# A minibinder against a YCII-related domain

The target is a YCII-related domain-containing protein from Pseudomonadota, and the sequence shown may be one domain of it. Its binding site is a largely helical surface, bordered by loops and short stretches of strand, that mixes small, aromatic and charged residues.

Target sequence: MWRHDVKTVVILTLKTGASGEALARLSAQETEAVWQGFATGCVRAAYGLLEGAGAVLELETATAEEAARYVDSLPYVAQGLLDVRRCALKPFSGFAMLTK

The binder is a helical protein of 70 residues.

Starting sequence: VSAYLERRMRMLEYIDELANMSDAALARELGPLGDAFSPKDRRETVRQLRAAMRKIIRELKRDLAEELAQ

Every structure and binding outcome described here comes from computational prediction, not from measurement. Each mutant carries one swap and is compared with the reference, the best design up to that point.

## Helix 4 against the target's helical face

I56R, in binder helix 4, is predicted to be deleterious. In the starting design, I56 lies against target E32 and W35, whereas the mutant has no reliably modelled binding pose. Arginine could in principle pair with the glutamate, but that apparently does not make up for losing a compact hydrophobic group beside the tryptophan.

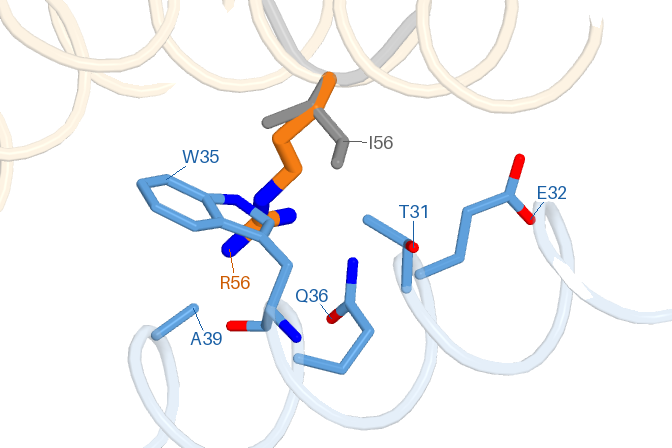
I56R is laid onto the reference pose near target E32 and W35, with the old side chain gray, the new one orange and target residues blue. Here and below, any dashes link polar atoms that lie close in one sampled model; the discussion ignores those that don't recur across predictions.

With the opposite charge, I56E, predicted affinity also decreases. No dependable pose replaces the isoleucine's packing on target E32 and W35. Repulsion from E32 may contribute, but the failure of both charges suggests that the position needs nonpolar surface.

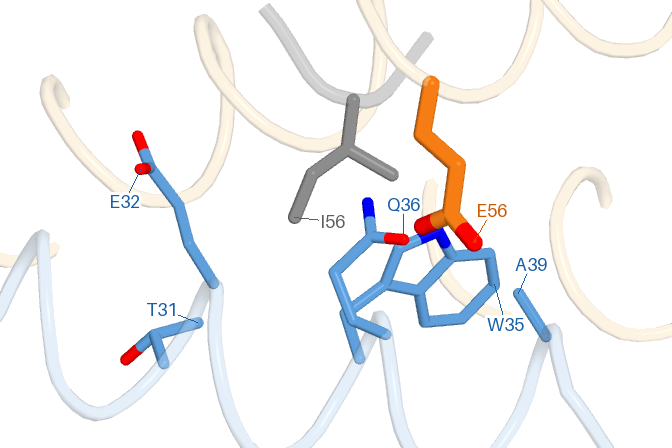
I56E is laid onto the reference pose beside target T31, E32 and W35.

E44Q, earlier in the same helix, is predicted to be neutral. Glutamate and glutamine both rest on target A24, so this contact seems to depend little on charge. The reference keeps E44.

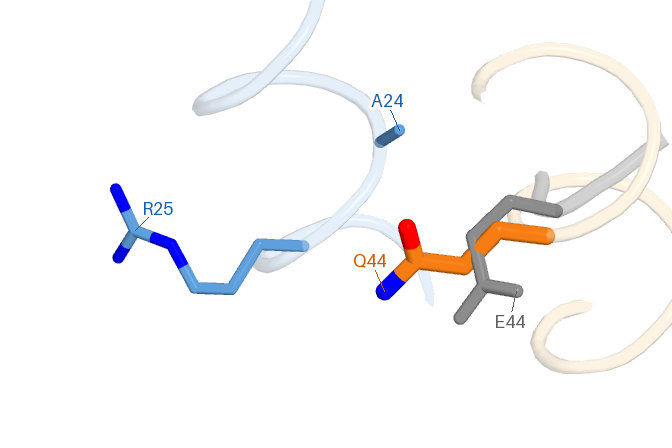
E44Q is shown with target A24 and R25.

Computed binding goes up with L60G, which becomes the reference. The leucine, late in helix 4, touches target W35, while glycine makes no lasting contact. Elsewhere, binder L12 now reaches W35 and binder T45 meets target A24, although binder L49 leaves target T31. Glycine is normally costly in a helix, so the gain may come from the binder settling differently once the bulky side chain is gone.

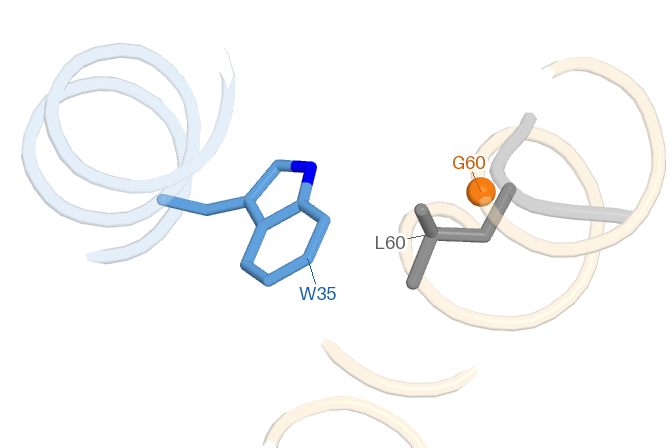
L60G is shown beside target W35.

## Helix 1 and the length of helix 4

Y4Q is predicted to be strongly damaging. Y4, near the start of binder helix 1, lies against target A39 and G41 and hydrogen bonds to the backbone of A39. With glutamine, the binder's placement becomes uncertain. Glutamine can also form hydrogen bonds, so the ring's reach and flat surface probably matter.

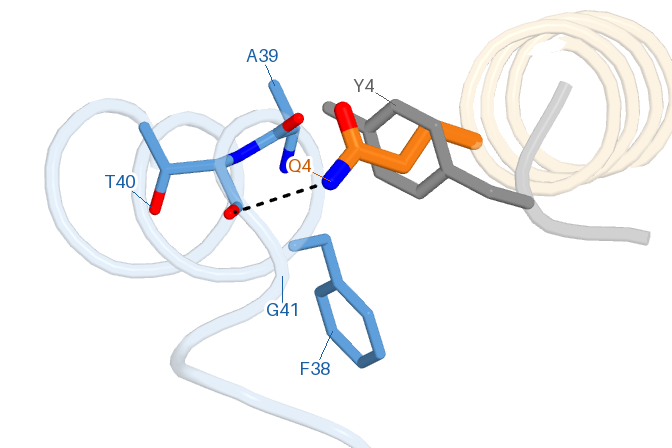
Y4Q is shown with target F38, A39, T40 and G41.

Predicted affinity decreases sharply with L64V. This leucine, toward the end of helix 4, has no persistent contact with the target, yet the mutant lacks a convincing pose. The contacts do not explain the result, though valine's lower helix propensity might unsettle the binder itself.

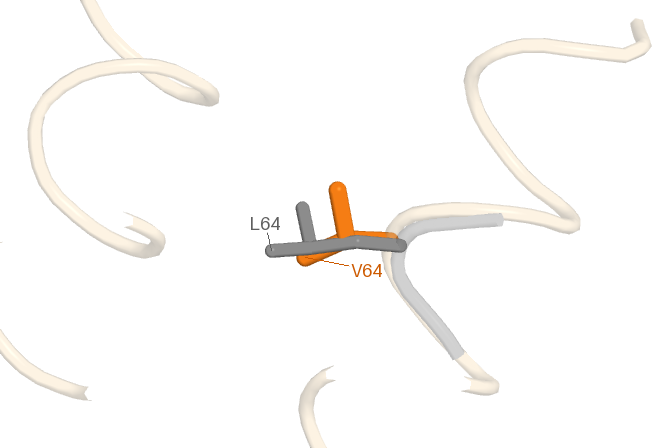
L64V is laid onto the reference pose, with no target residue close enough to draw.

T45A is predicted to be tolerated, with no clear gain, and is not carried forward. Alanine keeps this helix 4 position against target A24, and its backbone adds a hydrogen bond to target S27. Binder E44 gains contact with A24 as binder D41 loses it, and these adjustments appear to balance.

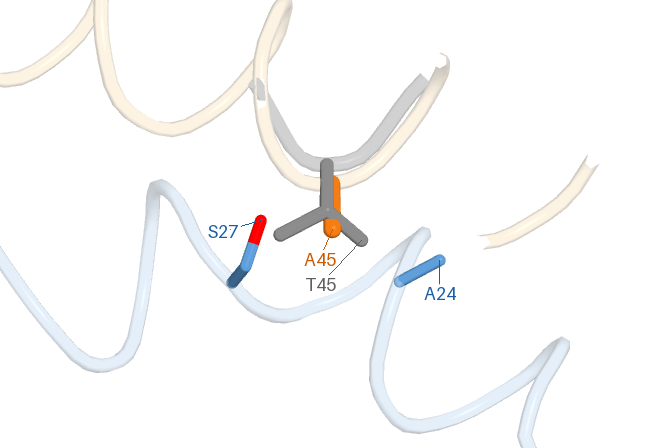
T45A is shown with target A24 and S27.

Computed binding goes down with D41W. The aspartate, at the start of helix 4, touches target E21 and A24 and hydrogen bonds to the E21 backbone. The mutant cannot be placed with confidence, plausibly because tryptophan is much larger and has no oxygen to accept that bond.

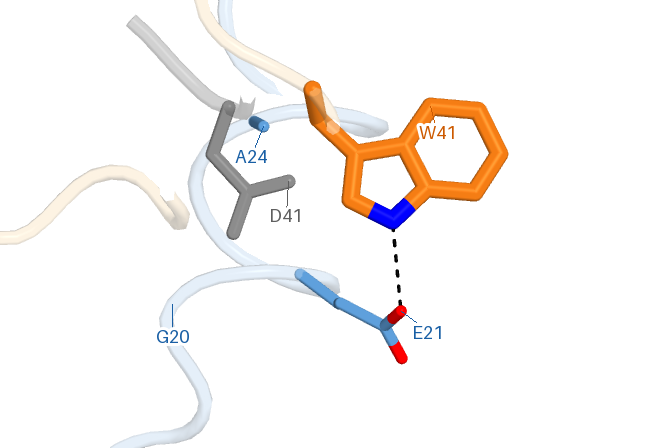
D41W is shown with target G20, E21 and A24.

R8E, in helix 1, is predicted to be highly deleterious. R8 only grazes target W35 and A39, yet glutamate leaves the complex without a well-defined arrangement. Such faint contacts do not account for the loss. The charge reversal may instead disturb electrostatics within the binder or across the interface.

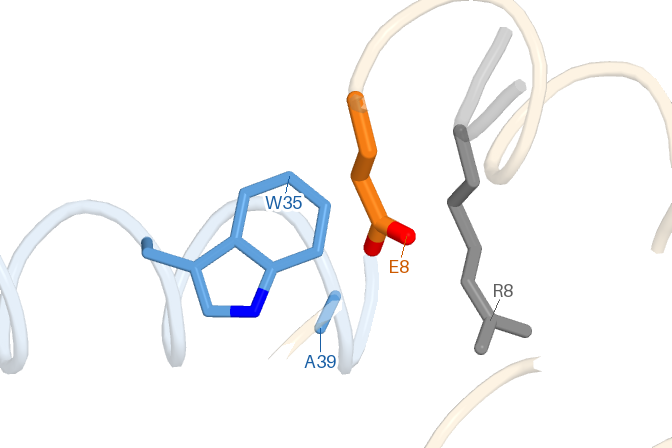
R8E is laid onto the reference pose near target W35 and A39.

I57V, in helix 4, is predicted to be beneficial and joins L60G in the reference. Neither isoleucine nor valine holds a contact with the target, but binder P32 gains one with target E51. Removing a methylene group may adjust the binder's internal packing, so any effect on the interface appears indirect.

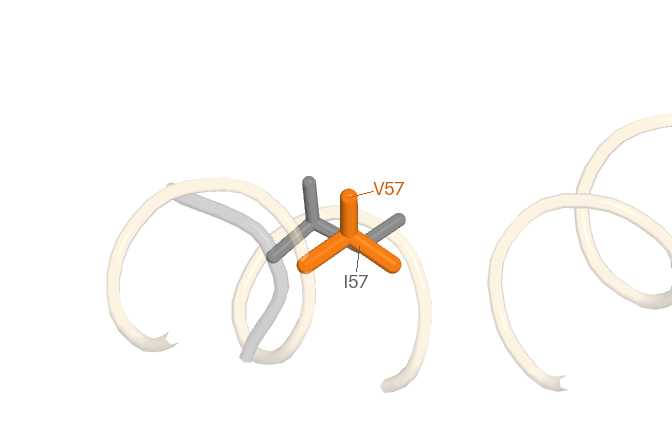
I57V is shown with no target residue close enough to draw.

## The target helix from G20 to A28

Predicted affinity increases with Q48N, and the swap is kept. Q48, in helix 4, lies against target R25 and A28 and hydrogen bonds to the backbone of A24 and R25. Asparagine retains only the bond to A24. The shorter amide may make that bond with less strain or less loss of freedom, so a sparser set of contacts need not be a poorer one.

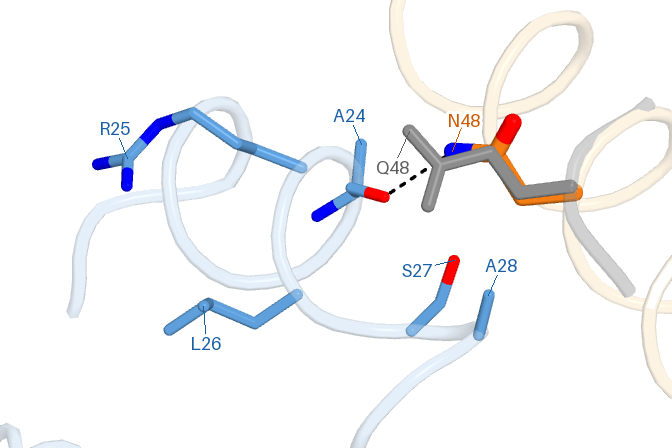
Q48N is shown with target A24, R25 and A28.

A52H, a turn further along, is predicted to be severely damaging. The alanine sits against target A28, and histidine yields no trustworthy pose. Facing alanines let helices approach closely, which probably leaves no room for an imidazole ring.

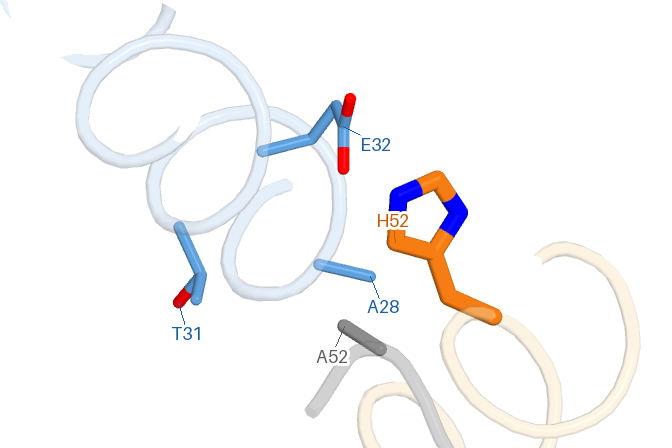
A52H is shown with target A28, T31 and E32.

With D41S, computed binding goes down steeply. In the current reference, D41 touches target G20, E21 and A24 and bonds to the E21 backbone, while the serine mutant has no settled pose. These target residues begin a helix, where exposed backbone NH groups suit a carboxylate. Serine, short and uncharged, is likely a poor substitute.

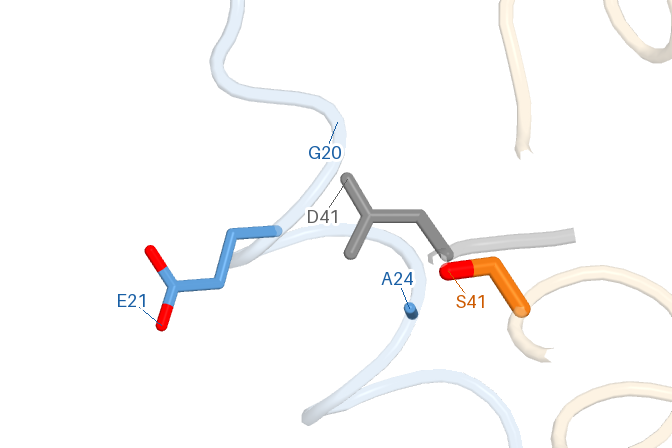
D41S is laid onto the reference pose near target G20, E21 and A24.

## The aromatic patch and the edges of the site

R7V is predicted to be strongly deleterious. R7, in helix 1, lies on target F38 and close to the like charge of target R44. Valine removes that possible repulsion, but the binder is no longer reliably positioned. The long arginine side chain seems to contribute more than its charge costs.

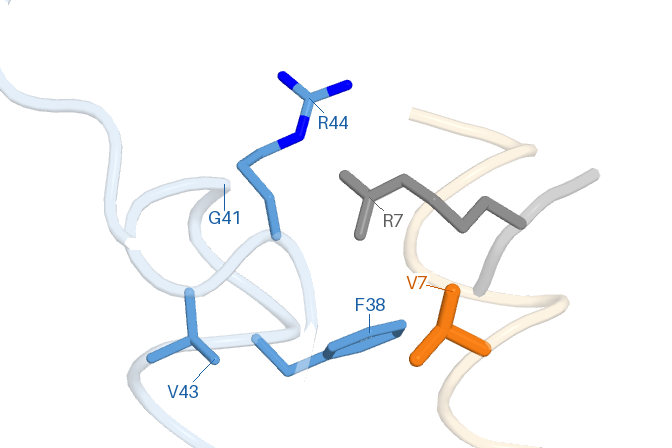
R7V is laid onto the reference pose near target F38, V43 and R44.

Predicted affinity decreases greatly with D41V. Valine only brushes target G20, E21 and A24, and its side chain cannot make the aspartate's hydrogen bond. Binder P32 also loses target E51, and binder F37 loses target A24. Together with the tryptophan and serine mutants, this points to a need for the carboxylate more than for a particular size.

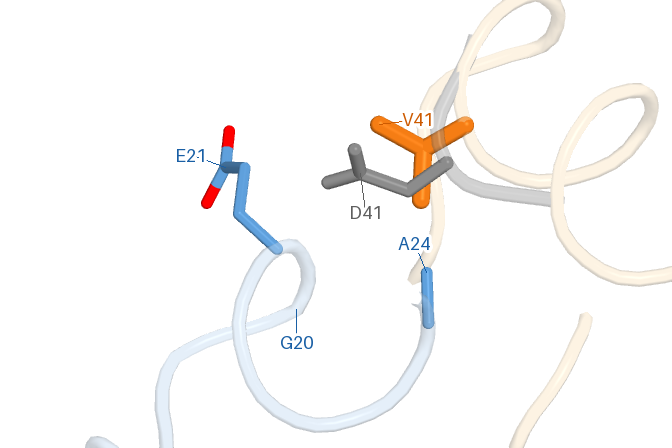
D41V is shown with target G20, E21 and A24.

L12F, in helix 1, is predicted to be very damaging. Leucine and phenylalanine both lie against target W35, so the contacts alone give no explanation. The larger, rigid ring may fit less comfortably between the binder and the indole.

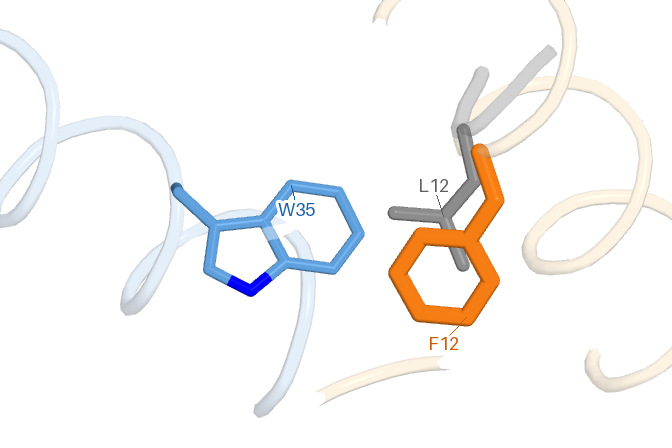
L12F is shown beside target W35.

Computed binding goes down markedly with K55Y. The lysine, in helix 4, forms a salt bridge with target E32, and the tyrosine mutant has no credible pose. Loss of the charge pair is the simplest reading, although the ring's bulk could also interfere.

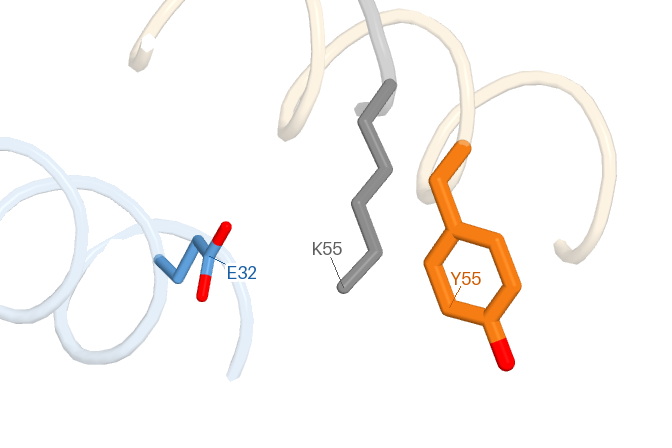
K55Y is laid onto the reference pose beside target E32.

T45S is predicted to be highly deleterious. Serine still touches target A24, as threonine does, while binder D41 loses its contact with A24. The tolerated T45A mutant loses that contact too, so it is unlikely to be the cause. Threonine and alanine both offer a methyl group that serine lacks, which may be what matters here.

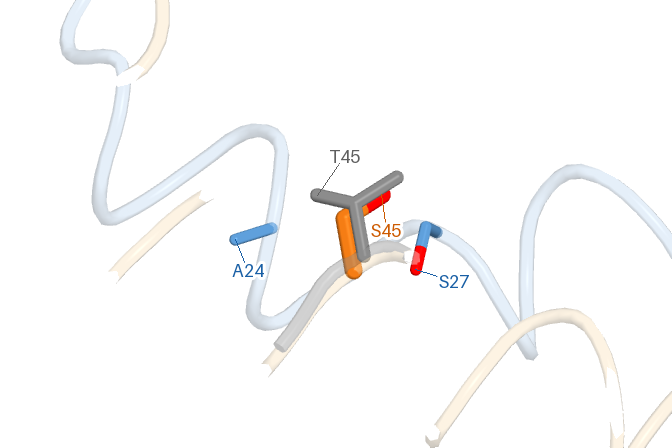
T45S is shown with target A24 and S27.

F37L, in the loop before helix 4, is predicted to be advantageous and enters the reference. Leucine keeps the phenylalanine's contacts with target G20 and L23 but gives up A24, as does binder D41. Across the interface, binder Y4 gains a hydrogen bond to the backbone of target G41. A smaller hydrophobic residue may let the whole binder seat better.

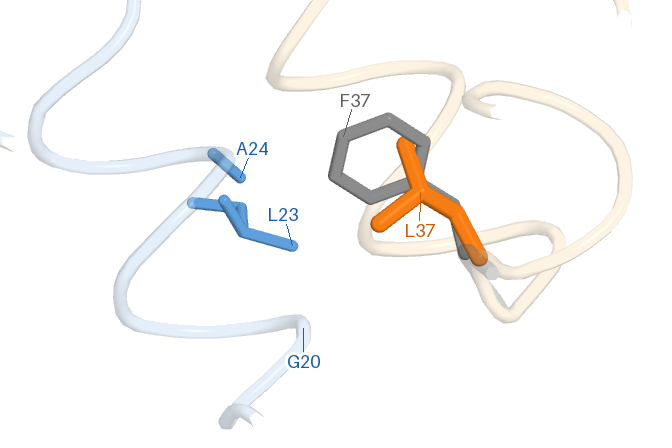
F37L is shown with target G20, L23 and A24.

## The whole interface

The best design of the series combines F37L, Q48N, I57V and L60G, and its predicted binding is far better than that of the starting design.

Final sequence: VSAYLERRMRMLEYIDELANMSDAALARELGPLGDALSPKDRRETVRNLRAAMRKIVREGKRDLAEELAQ

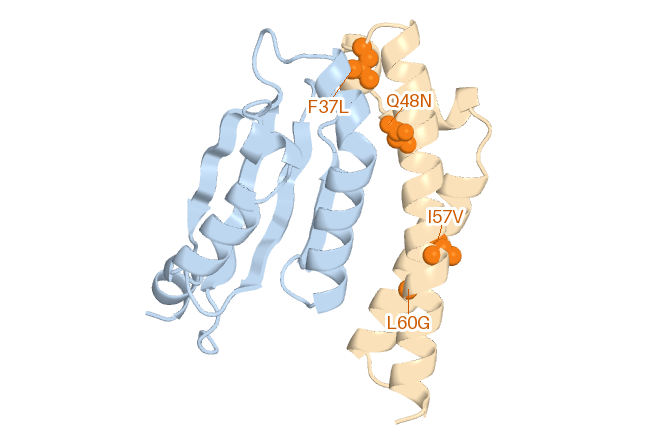
The final complex is shown with the target pale blue, the binder pale orange and the side chains that differ from the start as orange spheres.

The predictions favor a nonpolar surface around target W35 and F38, supplied by binder M11, L12, I15 and I56. Leucine is preferred to phenylalanine at binder position 12, and either charge is best avoided at 56. Along the target's helix, they favor compact binder side chains: leucine at 37, threonine or alanine at 45, asparagine at 48 and alanine at 52.

Polar contacts frame this packing. Binder Y4 bonds to the backbone of target A39 and G41, binder R7 to that of V43 and R44, and binder D41 to that of E21, while binder K55 pairs with target E32. Every replacement tried at these positions lowers predicted affinity, whereas binder position 44 accepts glutamate or glutamine.

Binder positions with little direct contact matter too: the predictions favor valine at 57 and glycine at 60, and keeping R8 and L64. Every retained swap makes a side chain smaller, but trimming is no general remedy, and it is disfavored where it removes the aspartate at 41, the methyl group at 45 or the long reach of residues 4 and 7.